Shaping a minibinder for a Hyphomicrobium AMP-binding domain-containing protein

The target, an AMP-binding domain-containing protein from Hyphomicrobium: MRKSIGTSAALDIIGDFQDVLRDRLYEFEKCKDASPAAQFKVLHDLSTTAETLGLLELALASERLVYQLRYDPDAPYDSDLSAAVVDAGGRAIHAIEDYLRHASH

The starting minibinder, 74 residues long: SDPLEELLEEAYEYRRTLTADYERKLAEIERLPEEEREEALLRLEDYYNTMSKAISRVKARLIARIEEARRAAA

A model of the two together, with the target as the first chain:
């Protein structure tokens, strides 16, 4: 008797996480002027969500900004790294949509 | 093409890119004033170790998902 979670169950989990990912990206866009602690929490949650979904570009972009915030305390919130997170987030959403579309056929 | 396998190929590509970027940044550090090199090296090693571990975790997760999908299709 097979007990493993199959492709259909994996798709349901990924679909649920798509909504979580959208929420994390929205929170990231809102956190620009938040406290450093709030920014770290949002980026950590975003990176963790991305890793769970296998979205490496987004996970790495998030980690780059976390690194900049941790190791360069005198630098302003880097707008280029922030833009990279937003851009990677957009591509991540499209990748999930593509995955769900292919698996639904 | 299979979206999971495309994501796995992306992970291999990012590892190659990370390695090349590491080598380039190491060469740049060698050209810094001597008093700046030790700190720059420590930050570089920490950064790329962190990124390499993230790539490894994602790769392992994608491989597991591909295996699950293959078993479900059998």
């Amino acid at each position: 008797m097979r007990k493993s979670i199959g492709t259909s169950a994996a798709l349901d989990i990924i679909g649920d996480f798509q909504d979580v990912l959208r929420d994390r990206l929205y929170e990231f866009e809102k956190c620009k002027d938040a406290s450093p602690a709030a920014q770290f929490k949002v980026l950590h949650d975003l990176s963790t969500t991305a890793e769970t979904l296998g979205l490496l570009e987004l996970a790495l972009a998030s980690e780059r900004l976390v690194y900049q915030l941790r190791y360069d305390p005198d630098a302003p919130y880097d707008s280029d790294l922030s833009a990279a997170v937003v851009d990677a987030g957009g591509r991540a959403i499209h990748a999930i949509e593509d995955y769900l579309r292919h698996a639904s056929h | 093409s299979d979206p999971l396998e495309e994501l796995l190929e992306e992970a291999y590509e990012y590892r190659r890119t990370l390695t090349a970027d590491y080598e380039r940044k190491l060469a740049e550090i060698e050209r810094l004033p001597e008093e700046e090199r030790e700190e720059a090296l420590l930050r570089l090693e920490d950064y790329y170790n962190t990124m390499s571990k993230a790539i490894s975790r994602v790769k392992a997760r994608l491989i597991a998902r591909i295996e699950e999908a293959r078993r479900a299709a059998a």

The site is largely helical. The target offers nonpolar surface at Leu53, Leu56 and Leu60, charges at Glu51, Glu63 and Arg64, and aromatic rings at Tyr67 and Tyr71. The binder meets these mainly with its second helix. Each round changes the current lead, the best binder design so far. All structures and outcomes here are computed, so experiments might show different effects on binding.

Problem 1. What do I55L, V58A and A72D do to the starting design?

Solution. The variant comes out behind in the prediction. Binder Ile55 and Val58 originally cover a patch around target Leu56, while Ala72 has no lasting contact. Reshaping one side chain and shrinking the other may loosen that cover, but the variant cannot be placed reliably.

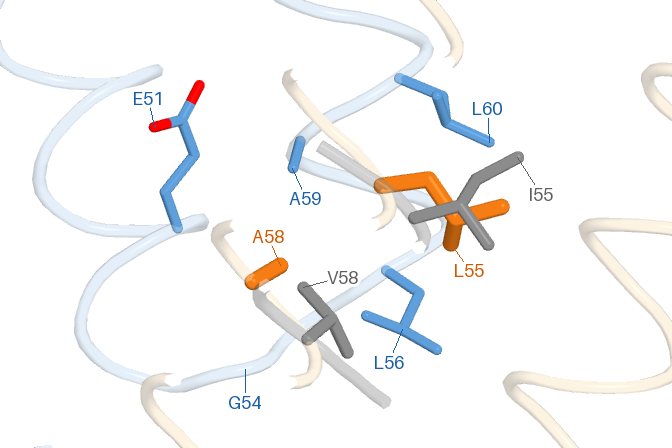
V58A and I55L near target Glu51, Leu56 and Leu60, with old side chains gray, new ones orange and target residues blue. Each close-up shows one of several predicted models, with close polar atoms joined by dashes; the discussion ignores those that don't recur across predictions.

Problem 2. How does the starting design respond to L7I, R43Q and Y47F?

Solution. These changes are predicted to be harmful. Beforehand, binder Arg43 and Tyr47 rest against target Tyr71 and Tyr67 respectively, and binder Leu7 grazes target Gly54. The new binding position is uncertain, so the cause stays open.

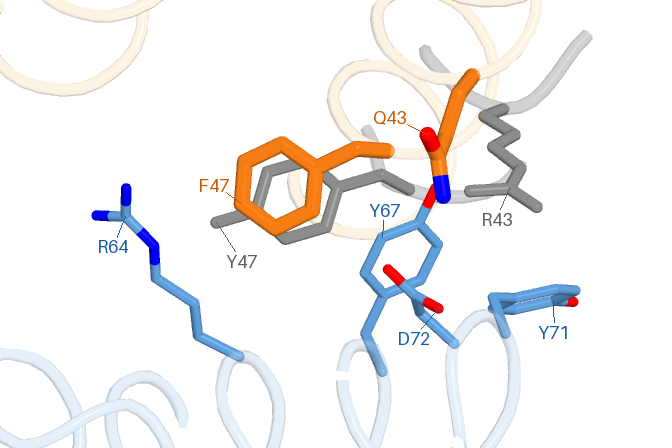
R43Q and Y47F beside target Arg64, Tyr67 and Tyr71.

Problem 3. What follows from I55E and E68R?

Solution. The calculation disfavors the pair and yields no dependable arrangement. Binder Glu68 has no regular partner, but Ile55 lies against target Leu56 and Leu60, where burying a charge is probably costly.

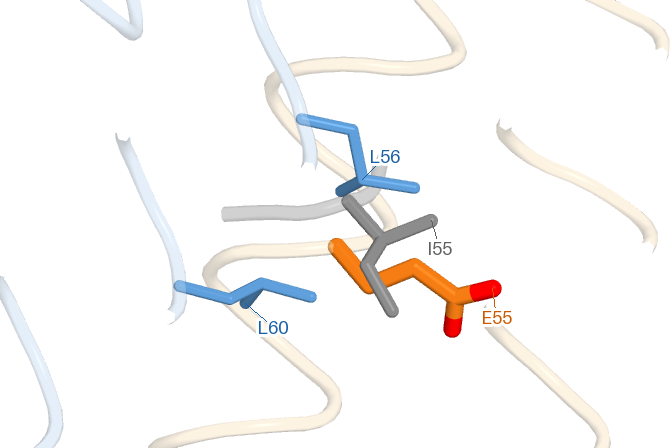
I55E next to target Leu56 and Leu60.

Problem 4. How do T50I and R65F fare?

Solution. This design is expected to be a far stronger binder and becomes the current lead. Binder Ile50 presses against target Glu63, which threonine only brushed. Binder Phe65 gives up arginine's hydrogen bonds to the backbone of target Thr52 and Leu53, and nestles against target Ala10, Ile13 and Leu53. Added nonpolar packing plausibly explains the gain, though neither change is tested alone.

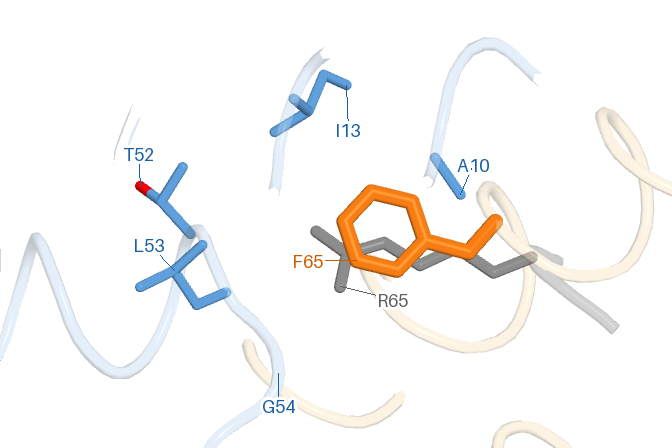
R65F among target Ala10, Ile13, Thr52 and Leu53.

Problem 5. What happens with P3D, L7Y and Y14F?

Solution. They are predicted to be harmless but bring no gain, so the current lead stays. Binder position 3 remains out of contact and position 7 marginal. Binder Phe14 loses tyrosine's contact with target Leu56 but retains Leu60.

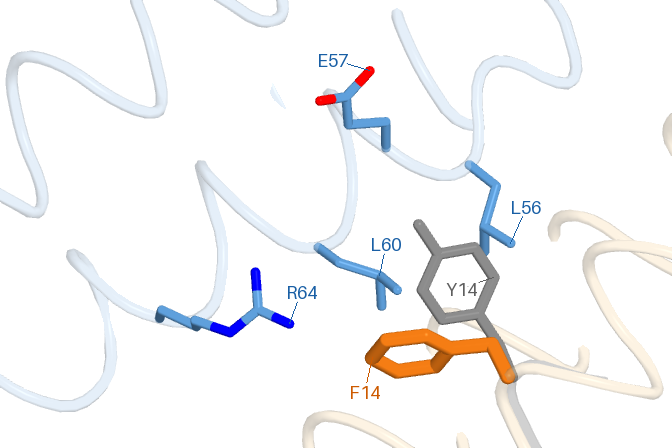
Y14F near target Leu56, Leu60 and Arg64.

Problem 6. Where do E6A and E35S leave the design?

Solution. It comes out about level in the prediction, and neither change is kept. Neither position steadily engages the target before or after, which likely explains the tolerance.

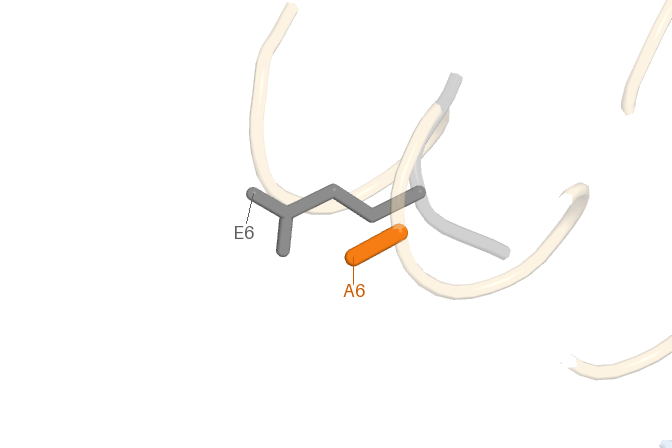
E6A, with no target residue near enough to draw.

Problem 7. What is the effect of A54H and R61N?

Solution. The variant is strongly disfavored by the calculation, with no reliable placement. Binder Ala54 sits just within reach of target Glu51, Leu60 and Glu63, so histidine may crowd them. Binder Arg61, which hydrogen bonds to the backbone of target Thr52, is also replaced.

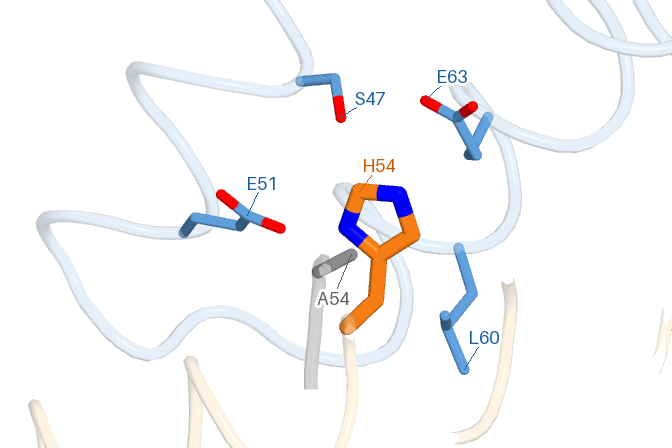
A54H amid target Glu51, Leu60 and Glu63.

Problem 8. How does a variant with R57Q, F65M and A72D compare?

Solution. It falls far behind in the prediction. Binder Gln57 still touches target Glu51 but, being neutral, loses arginine's salt bridge. Binder Met65 holds none of phenylalanine's contacts, and Asp72 trades alanine's packing against target Ser8 for glancing contacts nearby. Any of these losses could contribute.

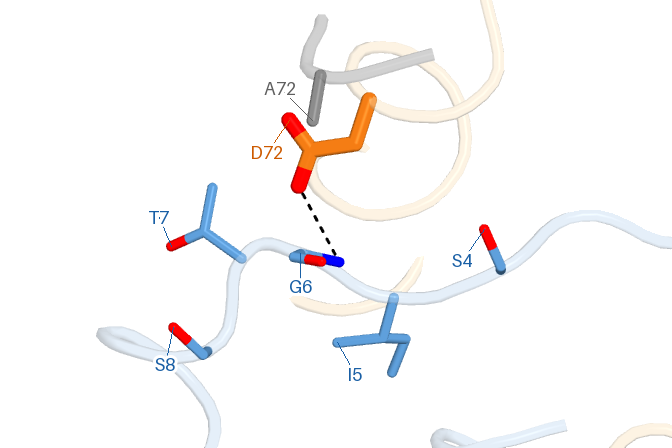
A72D alongside target Ser4 through Ser8.

Problem 9. What comes of K53R and R61A?

Solution. The pair is predicted to be helpful and joins the current lead. Binder position 53 has no steady contact either way. Binder Ala61 loses the hydrogen bond to target Thr52, and binder Phe65 slips off target Ile13, while binder Tyr14 gains a hydrogen bond to target Arg64. These mixed shifts do not clearly explain the improvement.

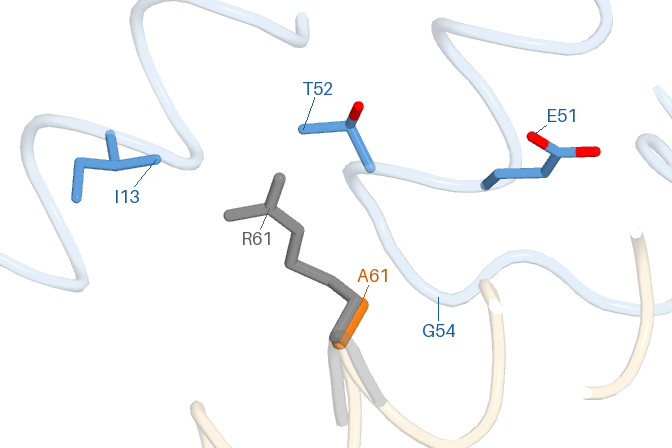
R61A near target Glu51, Thr52 and Gly54.

Problem 10. What do E10Q and Y14L bring?

Solution. A weaker binder is expected. Binder position 10 still only skims target Leu56. Binder Leu14 contacts target Leu56 and Leu60 but lacks tyrosine's hydrogen bond to target Arg64, though contacts alone cannot establish the cause.

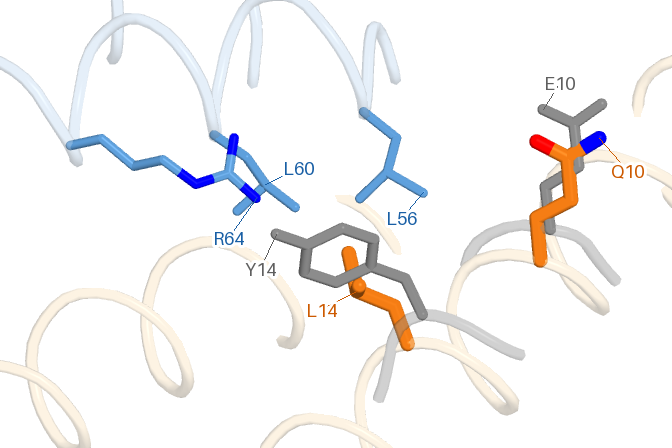
Y14L and E10Q beside target Leu56, Leu60 and Arg64.

Problem 11. How do F65G, E68A and A69L play out?

Solution. The calculation disfavors them. In the current lead, binder Phe65 lies against target Ile14 and Leu53, binder Ala69 meets target Ile5, and binder Glu68 makes faint contacts. All three positions now disengage, and glycine has no side chain to replace the ring.

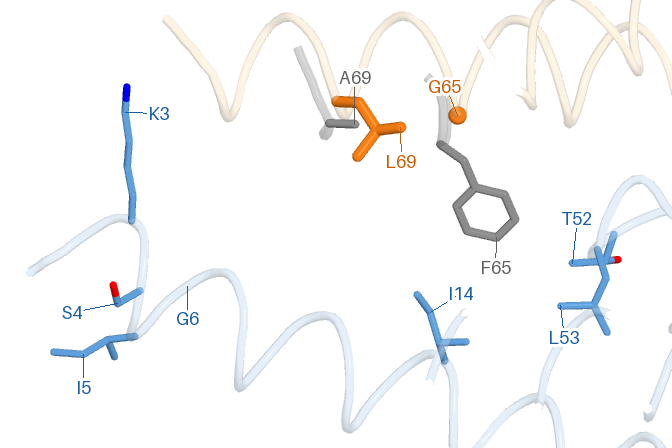
F65G and A69L near target Ile5, Ile14 and Leu53.

Problem 12. What about R43V with A69F?

Solution. The combination is predicted to be very harmful, and its placement is unresolved. Valine may be too short to reach target Tyr71 as binder Arg43 does, and phenylalanine may not fit where binder Ala69 meets target Ile5.

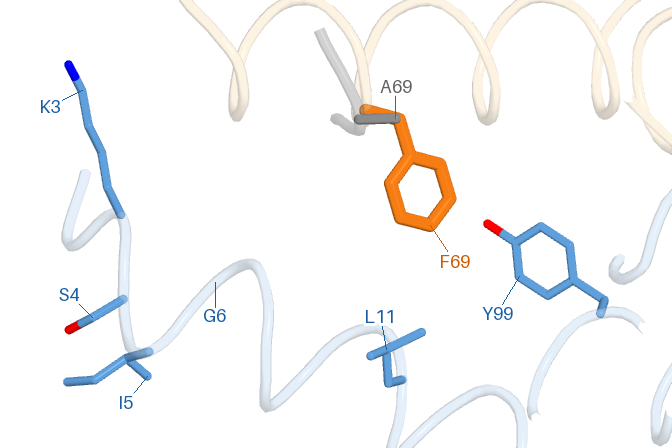
A69F near target Ile5, Leu11 and Tyr99.

Problem 13. What results from E10A, I50T and M51K?

Solution. The variant is expected to be a much weaker binder, with no trustworthy geometry. Binder Glu10 is peripheral, but Ile50 leans on target Glu63, and binder Met51 on target Leu60 and Arg64. Threonine offers less nonpolar surface, and lysine would bring positive charge beside a leucine and an arginine, probably a poor match.

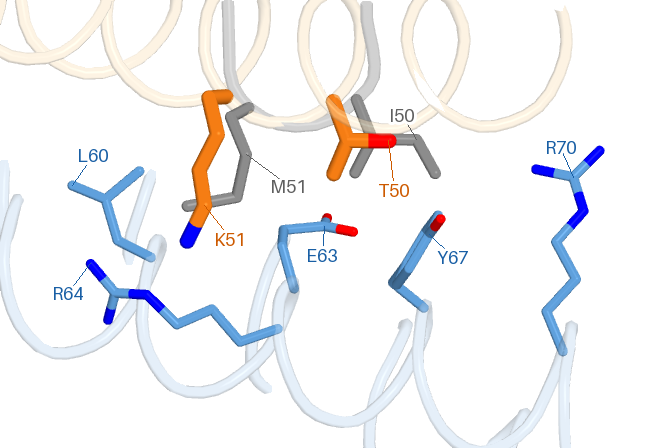
M51K and I50T overlaid on the current lead's pose, near target Leu60, Glu63 and Arg64.

Problem 14. How does the design take L62P and A73Y?

Solution. It comes out far behind in the prediction. The binder shifts: position 62 moves from target Gly54 to Thr52, and binder Tyr14 loses its hydrogen bond. Binder position 73 leaves target Lys3 and hydrogen bonds to the backbone of target His102. Proline may distort the binder's helix enough to outweigh that new bond.

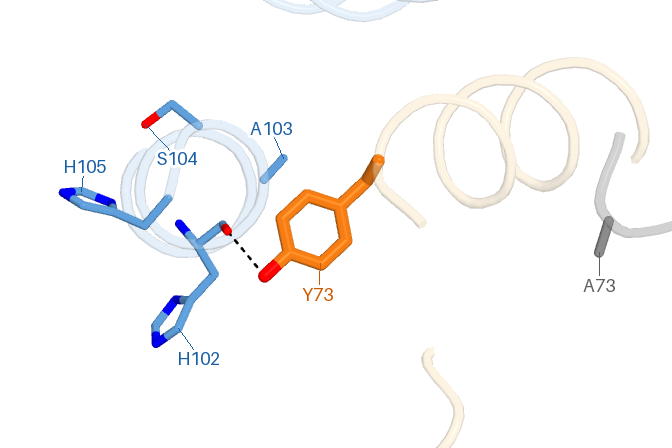
A73Y by target His102 and Ala103, with the old binder overlaid on the new pose.

Problem 15. What do A11L and M51W do?

Solution. They are heavily disfavored by the calculation. Binder Ala11 grazes target Leu56, and binder Met51 already fits against target Leu60 and Arg64. Larger side chains may overfill this space, though no dependable structure confirms it.

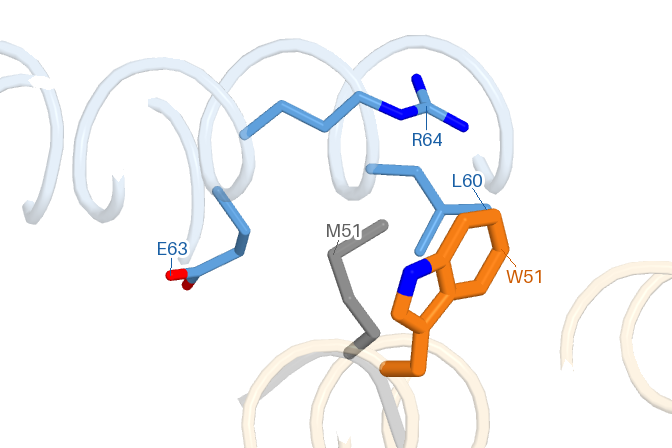
M51W overlaid on the current lead's pose, near target Leu60, Glu63 and Arg64.

Problem 16. Where do Y14T, L42H and A64Q take the design?

Solution. It comes out ahead in the prediction and becomes the current lead. Binder His42 packs against and hydrogen bonds to target Tyr71, which leucine hardly reached. Binder Thr14 exchanges target Leu60 and Arg64 for Leu56, and binder position 64 remains unengaged. A polar ring suits tyrosine and may drive the gain, but its share is not isolated.

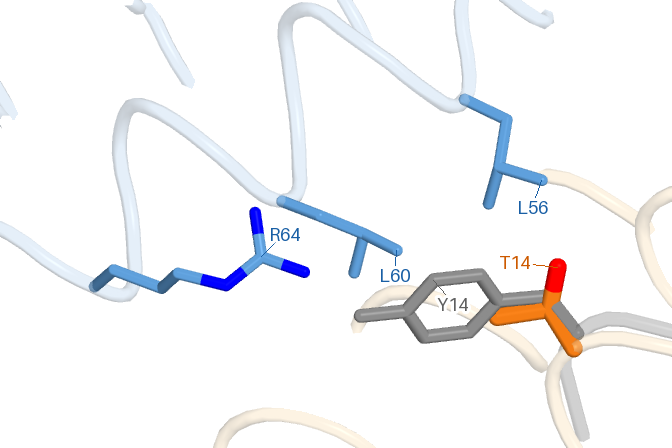
Y14T near target Leu56, Leu60 and Arg64.

Problem 17. What is the outcome of R43P, Y47H and A61S?

Solution. The set is predicted to be harmful. Binder Pro43 and His47 keep contact with target Tyr67, binder Ser61 adds a hydrogen bond to target Glu51's backbone, and binder Arg53 gains a salt bridge to target Glu63. However, binder positions 42 and 43 lose target Tyr71, and binder Asp46 loses its salt bridge to target Arg70, perhaps because proline disturbs the helix.

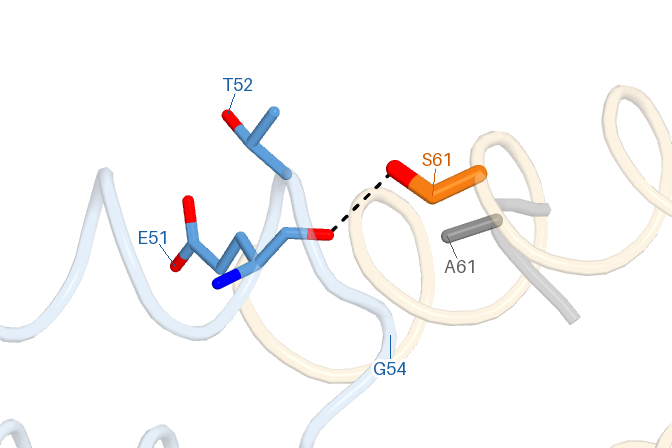
A61S beside target Glu51, Thr52 and Gly54.

Problem 18. How do I29V and A60G compare with the current lead?

Solution. The calculation rates them about even with it, and they are not adopted. Neither position holds a target contact before or after.

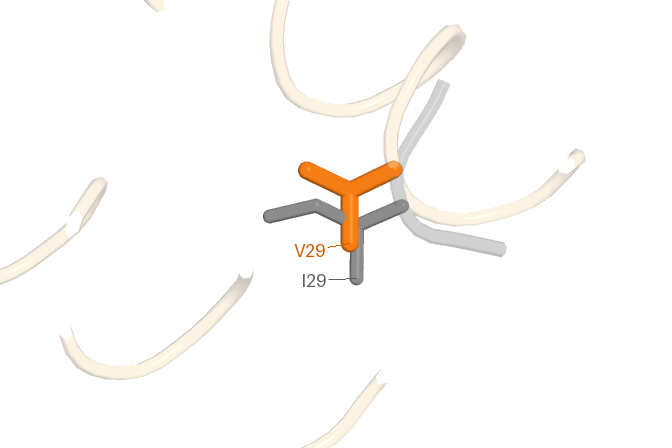
I29V, with no target residue near enough to draw.

The best design is that of round 16. It carries Y14T, L42H, T50I, K53R, R61A, A64Q and R65F, and is expected to be a far stronger binder than the start.

Its sequence: SDPLEELLEEAYETRRTLTADYERKLAEIERLPEEEREEALHRLEDYYNIMSRAISRVKAALIQFIEEARRAAA

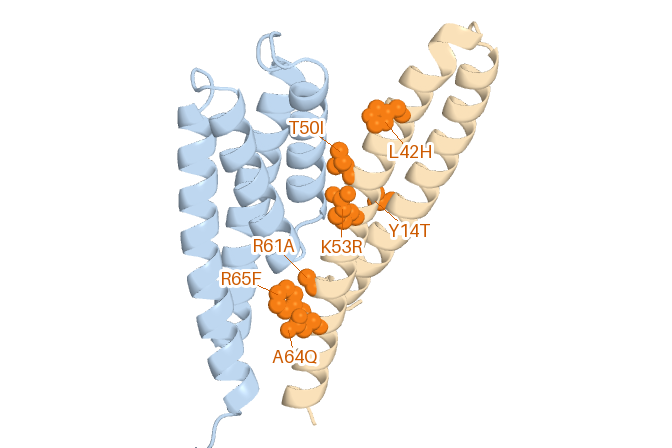
The final complex, with the target pale blue, the binder pale orange and side chains that differ from the start as orange spheres.

Against this target, the predictions favor a helix with a nonpolar middle: binder Ile50 against target Glu63 and Tyr67, binder Met51, Ile55 and Val58 over target Leu60 and Leu56, and an aromatic binder Phe65 on target Leu53. Salt bridges flank the middle, joining binder Arg57 to target Glu51 and binder Asp46 to target Arg70. Binder His42, Arg43 and Tyr47 supply rings and a long side chain for target Tyr67 and Tyr71. Small residues can serve at binder positions 14 and 61.

The predictions disfavor variants with charge at binder positions 51 or 55, extra bulk at 51, 54 or 69, loss of the ring at 65, or proline in the binding helix. Because the changes come in groups, each of these single-position lessons is an inference.